The starting design was a helical minibinder of 77 residues, with its second and third helices laid against an NlpC/P60 domain-containing protein from Spirosomataceae.

Target sequence: MYGQKAYSPRVFVKECKKYIGTPYKFGGNDQRGIDCSGVICNAFSTFDIKIPRVSHQQAETFRTLKKLEKARKGDLVYFKTSGSRINHTGVIVKKKGKRKILFLHASTSGGVRIDDLASDYWKNKFVKVTRPIEYHRSK

Starting binder: QNEEEREELRRLKRRARRLYREFRRNFGRESRRSRGLQSFYLHFLVLSDDPDDFREDMEIFAANLRRFRRRARRRRQ

A model of the two together, with the target as the first chain:
Amino acid sequence: MYGQKAYSPRVFVKECKKYIGTPYKFGGNDQRGIDCSGVICNAFSTFDIKIPRVSHQQAETFRTLKKLEKARKGDLVYFKTSGSRINHTGVIVKKKGKRKILFLHASTSGGVRIDDLASDYWKNKFVKVTRPIEYHRSK
Amino acid sequence: QNEEEREELRRLKRRARRLYREFRRNFGRESRRSRGLQSFYLHFLVLSDDPDDFREDMEIFAANLRRFRRRARRRRQ
Repeated sequence: MYGQKAYSPRVFVKECKKYIGTPYKFGGNDQRGIDCSGVICNAFSTFDIKIPRVSHQQAETFRTLKKLEKARKGDLVYFKTSGSRINHTGVIVKKKGKRKILFLHASTSGGVRIDDLASDYWKNKFVKVTRPIEYHRSK
Repeated sequence: QNEEEREELRRLKRRARRLYREFRRNFGRESRRSRGLQSFYLHFLVLSDDPDDFREDMEIFAANLRRFRRRARRRRQ
């Protein structure tokens, strides 16, 4: 029994939610201003897990799920909002069936907020979903 | 059992609605911080079906609101 916090998707998401309402700032790292990949980095740092700072590199860090319907709370979602490369990321915070997949991200226009992946805008920008760390109680 | 959980969730949602209305009165509807907290309320807290998840999210919402209020005070003349 060590004093360190073991990784938990629930706790990871809770750490991300602390940023809701924070304004967008490219390269930002705190509650005064933060960008999409910065939220993810900061939440992982509470578990002493280091990941790449930029979204397109984060997209290559963890296992890609074959089917979006297999996604769950704590999985990371990646988008192309402009150009040909992944440039935006978020974290799934709630999933109700196949039609309602809520994710948290730092929006350039709205700051850190929750949006629905099933909306036409985000569905059309979606590239892939990854699972950061496999959680296995029996192992 | 199910009815008890449903009533608890209804009560918690009434509390969240009161906090959110207070927030909207004091800080306006259209600021970037208002949109973030609004999205949290409208898309997540309203749709929650589990009282334990709701309680946790209420604590986070309240903490975010306190931080938002502190920043608003610092920006005032």

On helix 2, Phe40, His43 and Phe44 covered a target patch that included Ile20, Leu102 and Ile114. The binder's Asp49, Glu56 and Asp57 formed salt bridges with target Lys96, Arg10 and Lys17, respectively. All structures and binding changes here are computed predictions, not observations.

Given Asn64→Leu, the binder was predicted to bind better. This helix 3 position traded a hydrogen bond to the backbone of target Lys17 for packing against Ile20, suggesting that a nonpolar side chain suited the spot. The variant became the running best.

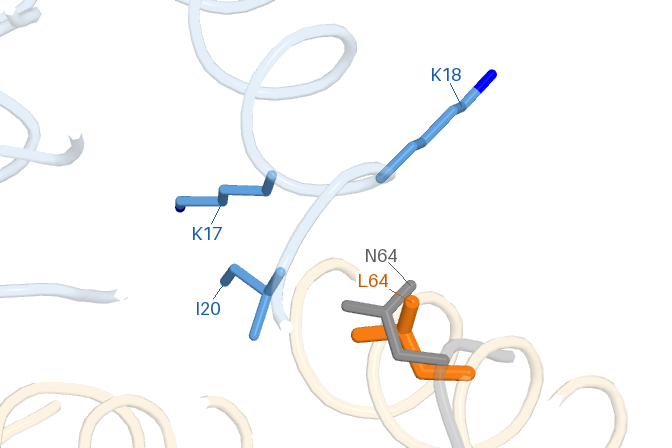
Asn64→Leu, with the old side chain gray, the new one orange, and target Lys17, Lys18 and Ile20 blue. Throughout, dashed lines are the polar contacts of just the one model drawn; only those that persist from model to model count as bonds in the text.

Ser39→Asn yielded a weaker modelled grip than the running best and was dropped. On helix 2, asparagine preserved serine's hydrogen bond to the backbone of target Ile114 but lost its packing against that residue. New contacts from binder His43 and Phe44 apparently did not compensate.

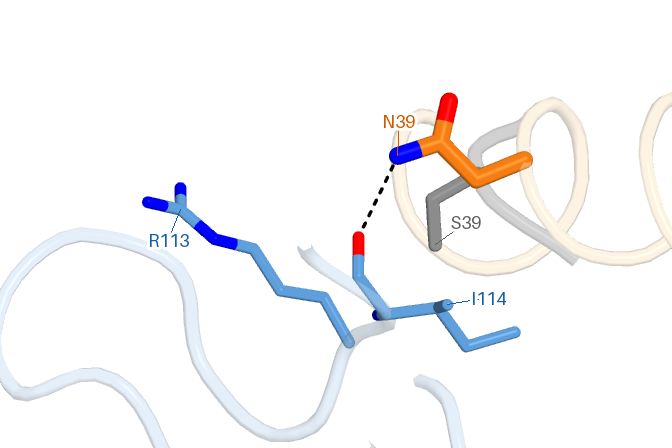
Ser39→Asn beside target Arg113 and Ile114.

The prediction for Glu56→Arg/Ile60→Val, both on helix 3, was a large loss in affinity. Glu56 had paired with target Arg10 and Lys14, whereas arginine put a positive charge beside Arg10. Val60 still met target Lys17 and also reached Lys14 and Lys18. Repulsion is a plausible cause, though neither replacement in this discarded pair was tested alone.

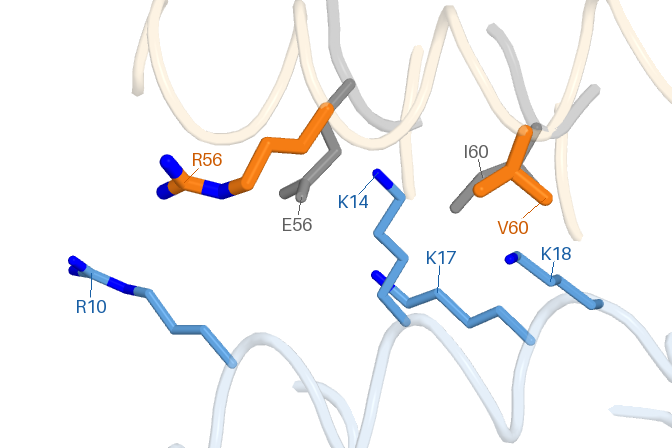
Glu56→Arg/Ile60→Val with target Arg10, Lys14, Lys17 and Lys18.

With Arg32→Pro/His43→Ile/Leu47→Tyr/Arg75→Ala, the binder was expected to bind better, and all four were carried forward. On helix 2, position 32 shifted its contact from target Gly110 to Pro23, and Ile43 reached target Ile114 as well as Leu102. Tyr47 only grazed target Lys100, where leucine had rested, and position 75 had no lasting contact either way. Better nonpolar coverage may have helped, but the credit belongs to the group.

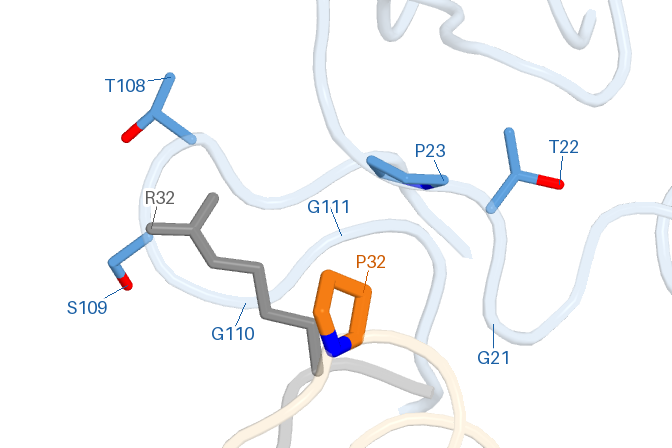
Arg32→Pro near target Gly21, Pro23 and Gly110.

Gly36→Ile/Ser39→Glu produced a far looser predicted grip and was rejected. Ile36, like the glycine, only skimmed target Ile20 and Gly21, while Glu39 gave up serine's packing and its hydrogen bond to target Ile114. Binder Pro32 and Arg33 lost contacts too, as though the larger side chains had eased this stretch of helix 2 off the surface.

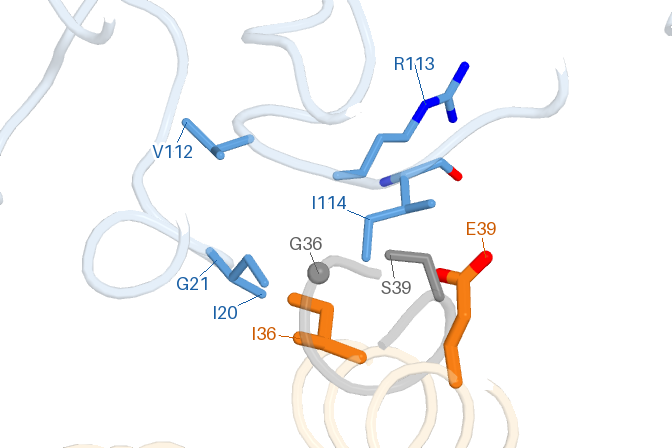
Gly36→Ile/Ser39→Glu facing target Ile20, Gly21, Arg113 and Ile114.

For Pro32→Ala/Ser39→Phe/Ser48→Arg/Arg71→Phe, the computed verdict was a steep fall in affinity, and none was kept. Ala32 still touched target Pro23, and position 71 lost only glancing contacts. Phe39 leaned on target Arg113 but could not hydrogen-bond to Ile114, while Arg48, in the binder's loop, brought a like charge near target Lys94. Either could have hurt.

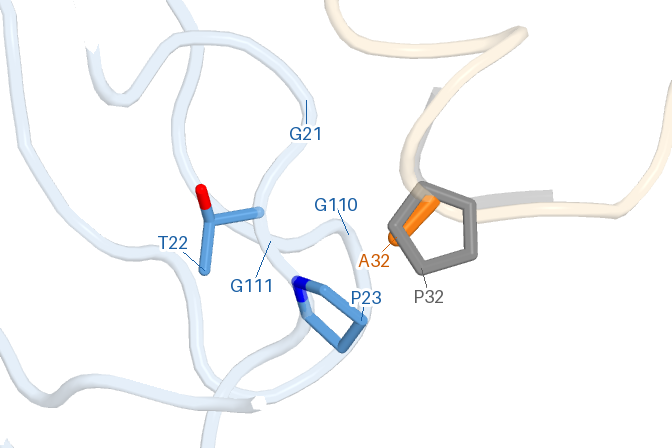
Pro32→Ala beside target Pro23 and Gly110.

Given Arg33→His/Gly36→Tyr, the binder was predicted to bind worse, so the running best stood. Tyr36 settled against target Ile20, Gly21 and Arg113 and hydrogen-bonded to the Gly110 backbone. However, binder positions 33 and 39 lost their hydrogen bonds to target Gly21 and Ile114. The ring may have won its contacts by displacing more useful ones.

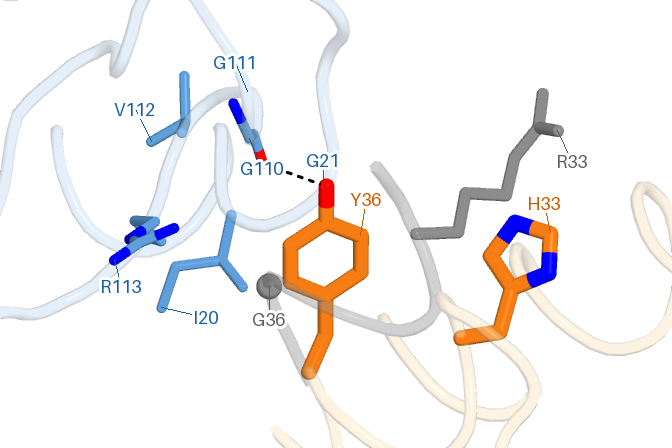
Arg33→His/Gly36→Tyr among target Ile20, Gly21, Gly110 and Arg113.

Arg35→Glu/Arg71→Lys yielded a binder modelled to grip about as firmly as the running best, and was not adopted. Glu35 turned a like-charge encounter with target Arg113 into a salt bridge, while position 71 lost faint contact with target Gln31 and Arg32. The charge pair looked attractive, but an exposed salt bridge often gains little because water already solvates both partners.

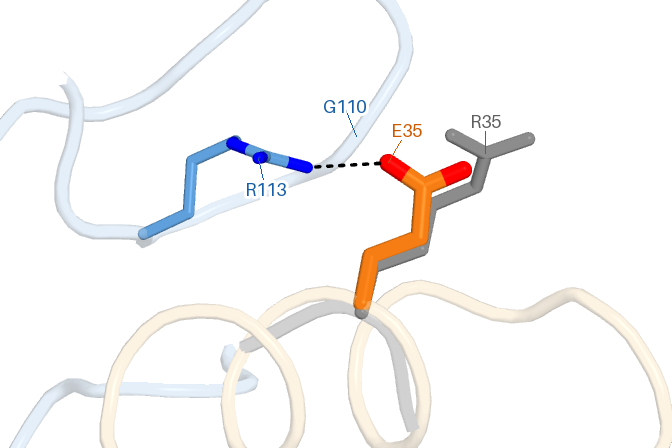
Arg35→Glu with target Gly110 and Arg113.

The prediction for Glu56→Asp was no real difference in affinity. The shorter acid lost its packing against target Lys14 but held the salt bridge to Arg10, which seemed sufficient in this setting. Glutamate stayed.

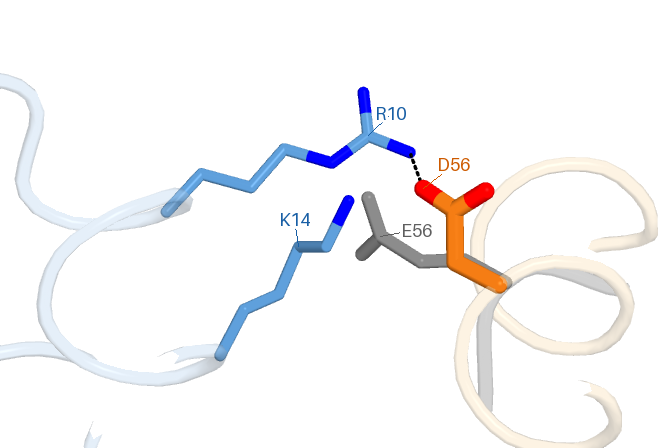
Glu56→Asp beside target Arg10 and Lys14.

With Pro32→Met/Arg33→Val/Glu56→Asp/Asp57→Glu, binding was expected to weaken, and the set was dropped. Both acids retained their salt bridges, and Met32 reached beyond target Pro23 to Gly110 and Gly111. Val33 lost the backbone-to-backbone hydrogen bond with target Gly21, a possible cause that this step did not isolate.

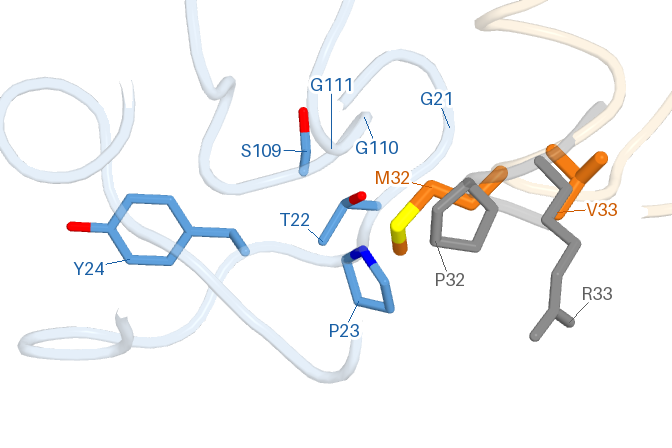
Pro32→Met/Arg33→Val near target Gly21, Pro23, Gly110 and Gly111.

Asp52→Glu left the computed grip essentially unchanged and was not retained. Neither acid made lasting contact with the target from this helix 3 position, so the extra length presumably had nothing to act on.

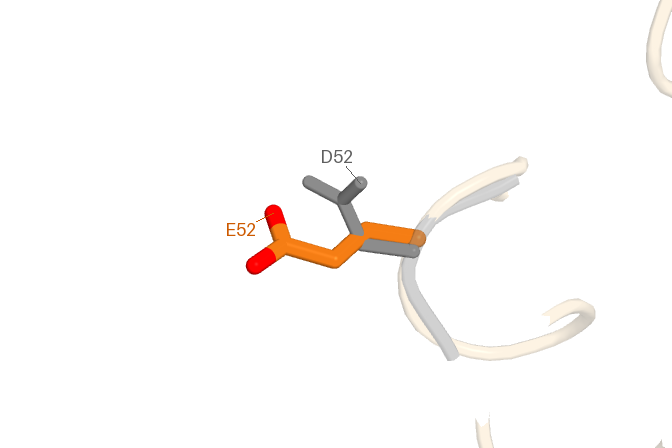
Asp52→Glu, with no target residue near enough to draw.

For Phe44→Trp, the forecast was much the same affinity. Phenylalanine had nestled against target Lys17, Val93, Lys94 and Ile114, whereas tryptophan found no stable contact. The contacts do not explain why that loss was tolerated. Phe44 remained.

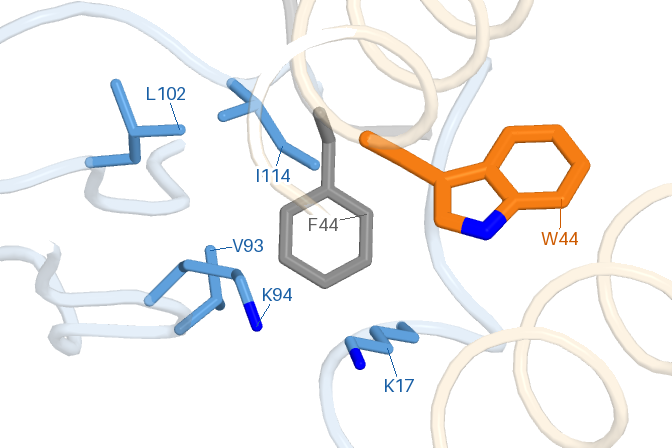
Phe44→Trp with target Lys17, Val93, Lys94 and Ile114.

Given Phe44→Met/Ser48→Asp/Glu56→Asp/Phe68→His, the binder was predicted to bind no differently, and the running best was unchanged. Met44 lost the ring's packing, and His68 lost a light touch on target Ile20 and Gly21. Meanwhile, Asp48 paired with target Lys94, and Asp56 with target Arg10 and Lys14. Gains and losses may have cancelled.

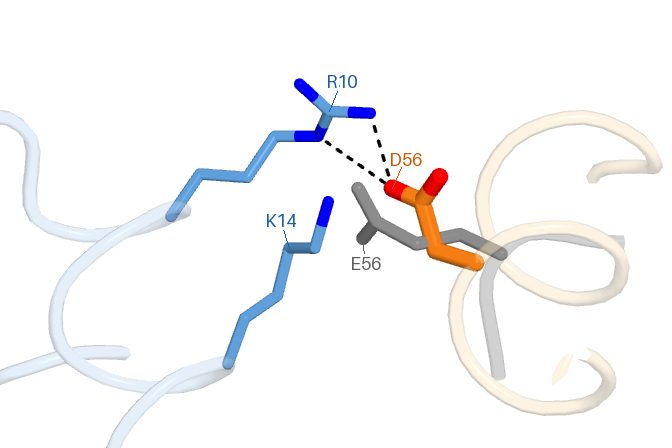
Glu56→Asp facing target Arg10 and Lys14.

Asp57→Trp/Arg71→His gave a much weaker modelled grip and was discarded. Trp57 lay against target Lys17, Ile20 and Ile114 but sacrificed the salt bridge to Lys17, and His71 lost only marginal contacts. Added nonpolar surface was perhaps a poor substitute for the charge pair.

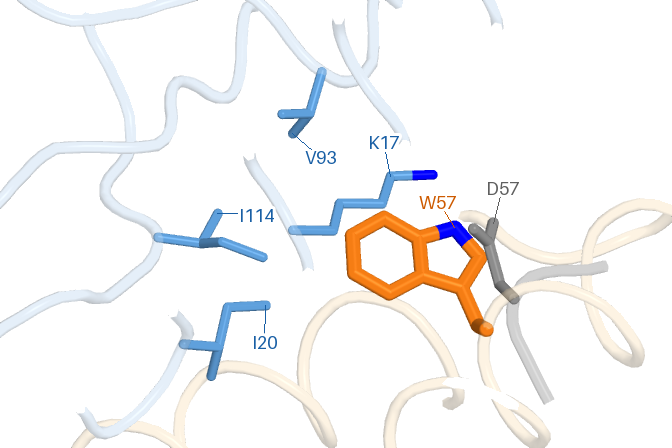
Asp57→Trp among target Lys17, Ile20, Val93 and Ile114.

The prediction for Leu37→Glu/Glu56→Ser was a large loss in affinity, and neither was kept. Ser56 could not form the salt bridge to target Arg10, while Glu37 placed a charge where leucine had brushed the nonpolar target Ile20. Binder Pro32 and Arg33 also lost contacts, so the damage may have had several sources.

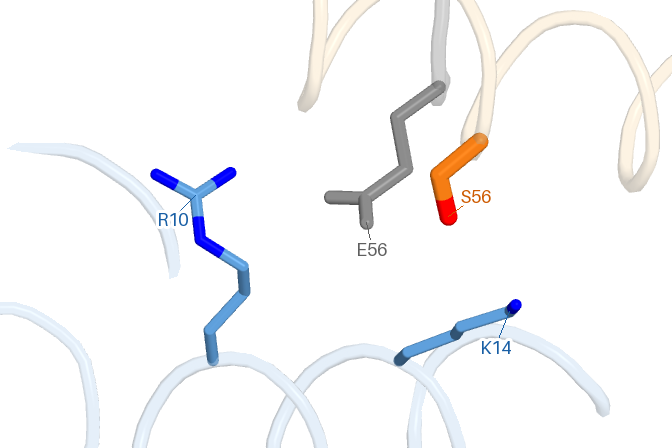
Glu56→Ser near target Arg10 and Lys14.

With Lys13→Arg/Ser39→Asn, the binder was expected to bind better, and it became the running best. Position 13, on helix 1, had no lasting target contact before or after. Asn39 again kept the hydrogen bond to target Ile114 while shedding serine's packing. Elsewhere, binder Arg33 gained contacts with target Pro23 and Gln31, and binder Asp53 paired with target Lys94. Since Ser39→Asn alone had fared worse earlier, the difference may reflect Arg13 or the replacements adopted in between.

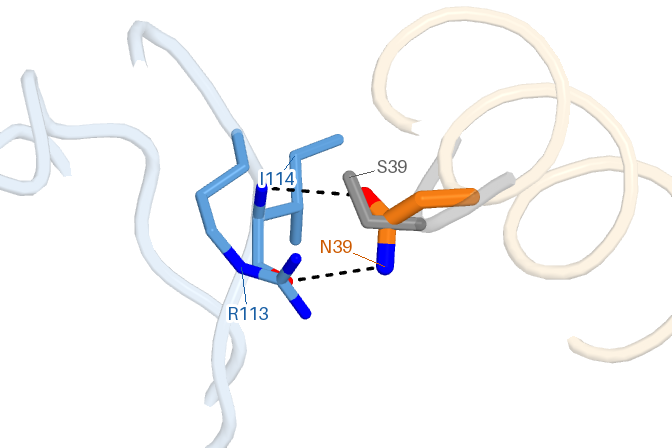
Ser39→Asn against target Arg113 and Ile114.

Arg33→Val/Asn39→Met/Asp49→Tyr/Arg67→Gln yielded a far weaker predicted grip and was rejected. The old residues had supplied hydrogen bonds to target Gln31, Ile114 and Lys18, plus the salt bridge to Lys96. The variant could not be placed reliably on the target, so its contacts are unknown; it may have lost too many polar anchors at once.

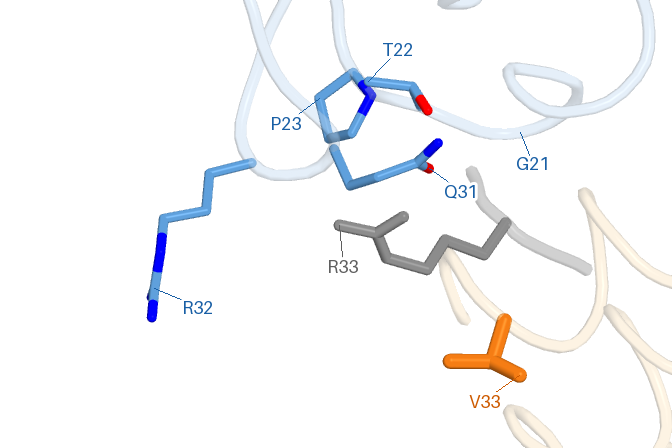
Arg33→Val, overlaid on the earlier design's pose, near target Gly21, Pro23 and Gln31.

For Glu56→Asp, now made in the binder carrying Arg13 and Asn39, the computed result was a large loss in affinity, and glutamate stayed. Asp56 kept the bridge to target Arg10 and added one to Lys14, while binder Asp53 lost its bridge to target Lys94. These contacts hardly explain so large a drop from a replacement that had once been neutral.

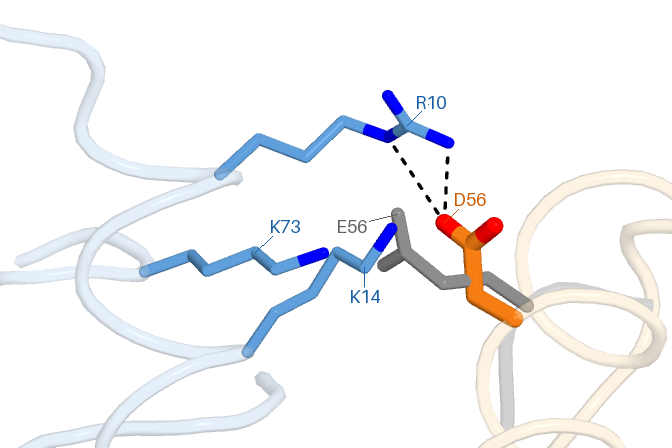
Glu56→Asp with target Arg10, Lys14 and Lys73.

The best design overall carried Lys13→Arg/Arg32→Pro/Ser39→Asn/His43→Ile/Leu47→Tyr/Asn64→Leu/Arg75→Ala. It was predicted to bind far better than the start, with a confidently modelled interface.

Final binder: QNEEEREELRRLRRRARRLYREFRRNFGRESPRSRGLQNFYLIFLVYSDDPDDFREDMEIFAALLRRFRRRARRARQ

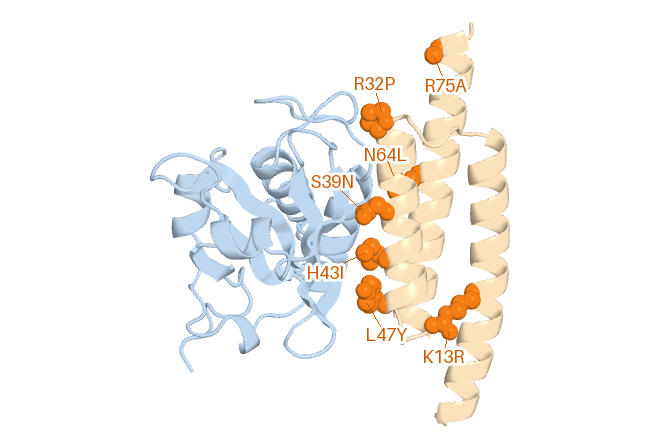
The final complex, with the target pale blue, the binder pale orange, and side chains that differ from the start as orange spheres.

For this target, the predictions favored a nonpolar center bordered by acids. Binder Phe40, Ile43 and Leu64 covered target Ile20, Leu102 and Ile114, with Leu64 the only gain shown in isolation, while binder Tyr47 and Ile60 lay along target lysines. Acids at binder positions 49, 53, 56 and 57 met the surrounding positive charges, and glutamate was the safer choice at 56. Binder Arg33, Arg67 and a small polar residue at 39, serine or asparagine depending on context, supplied hydrogen bonds to the target's backbone.

The predictions disfavored designs with positive charge at binder positions 48 or 56, bulk at 36 or 39, or no acid at 56 or 57. Those warnings all came from combined replacements, so each is best treated as a lead to test singly in the design at hand.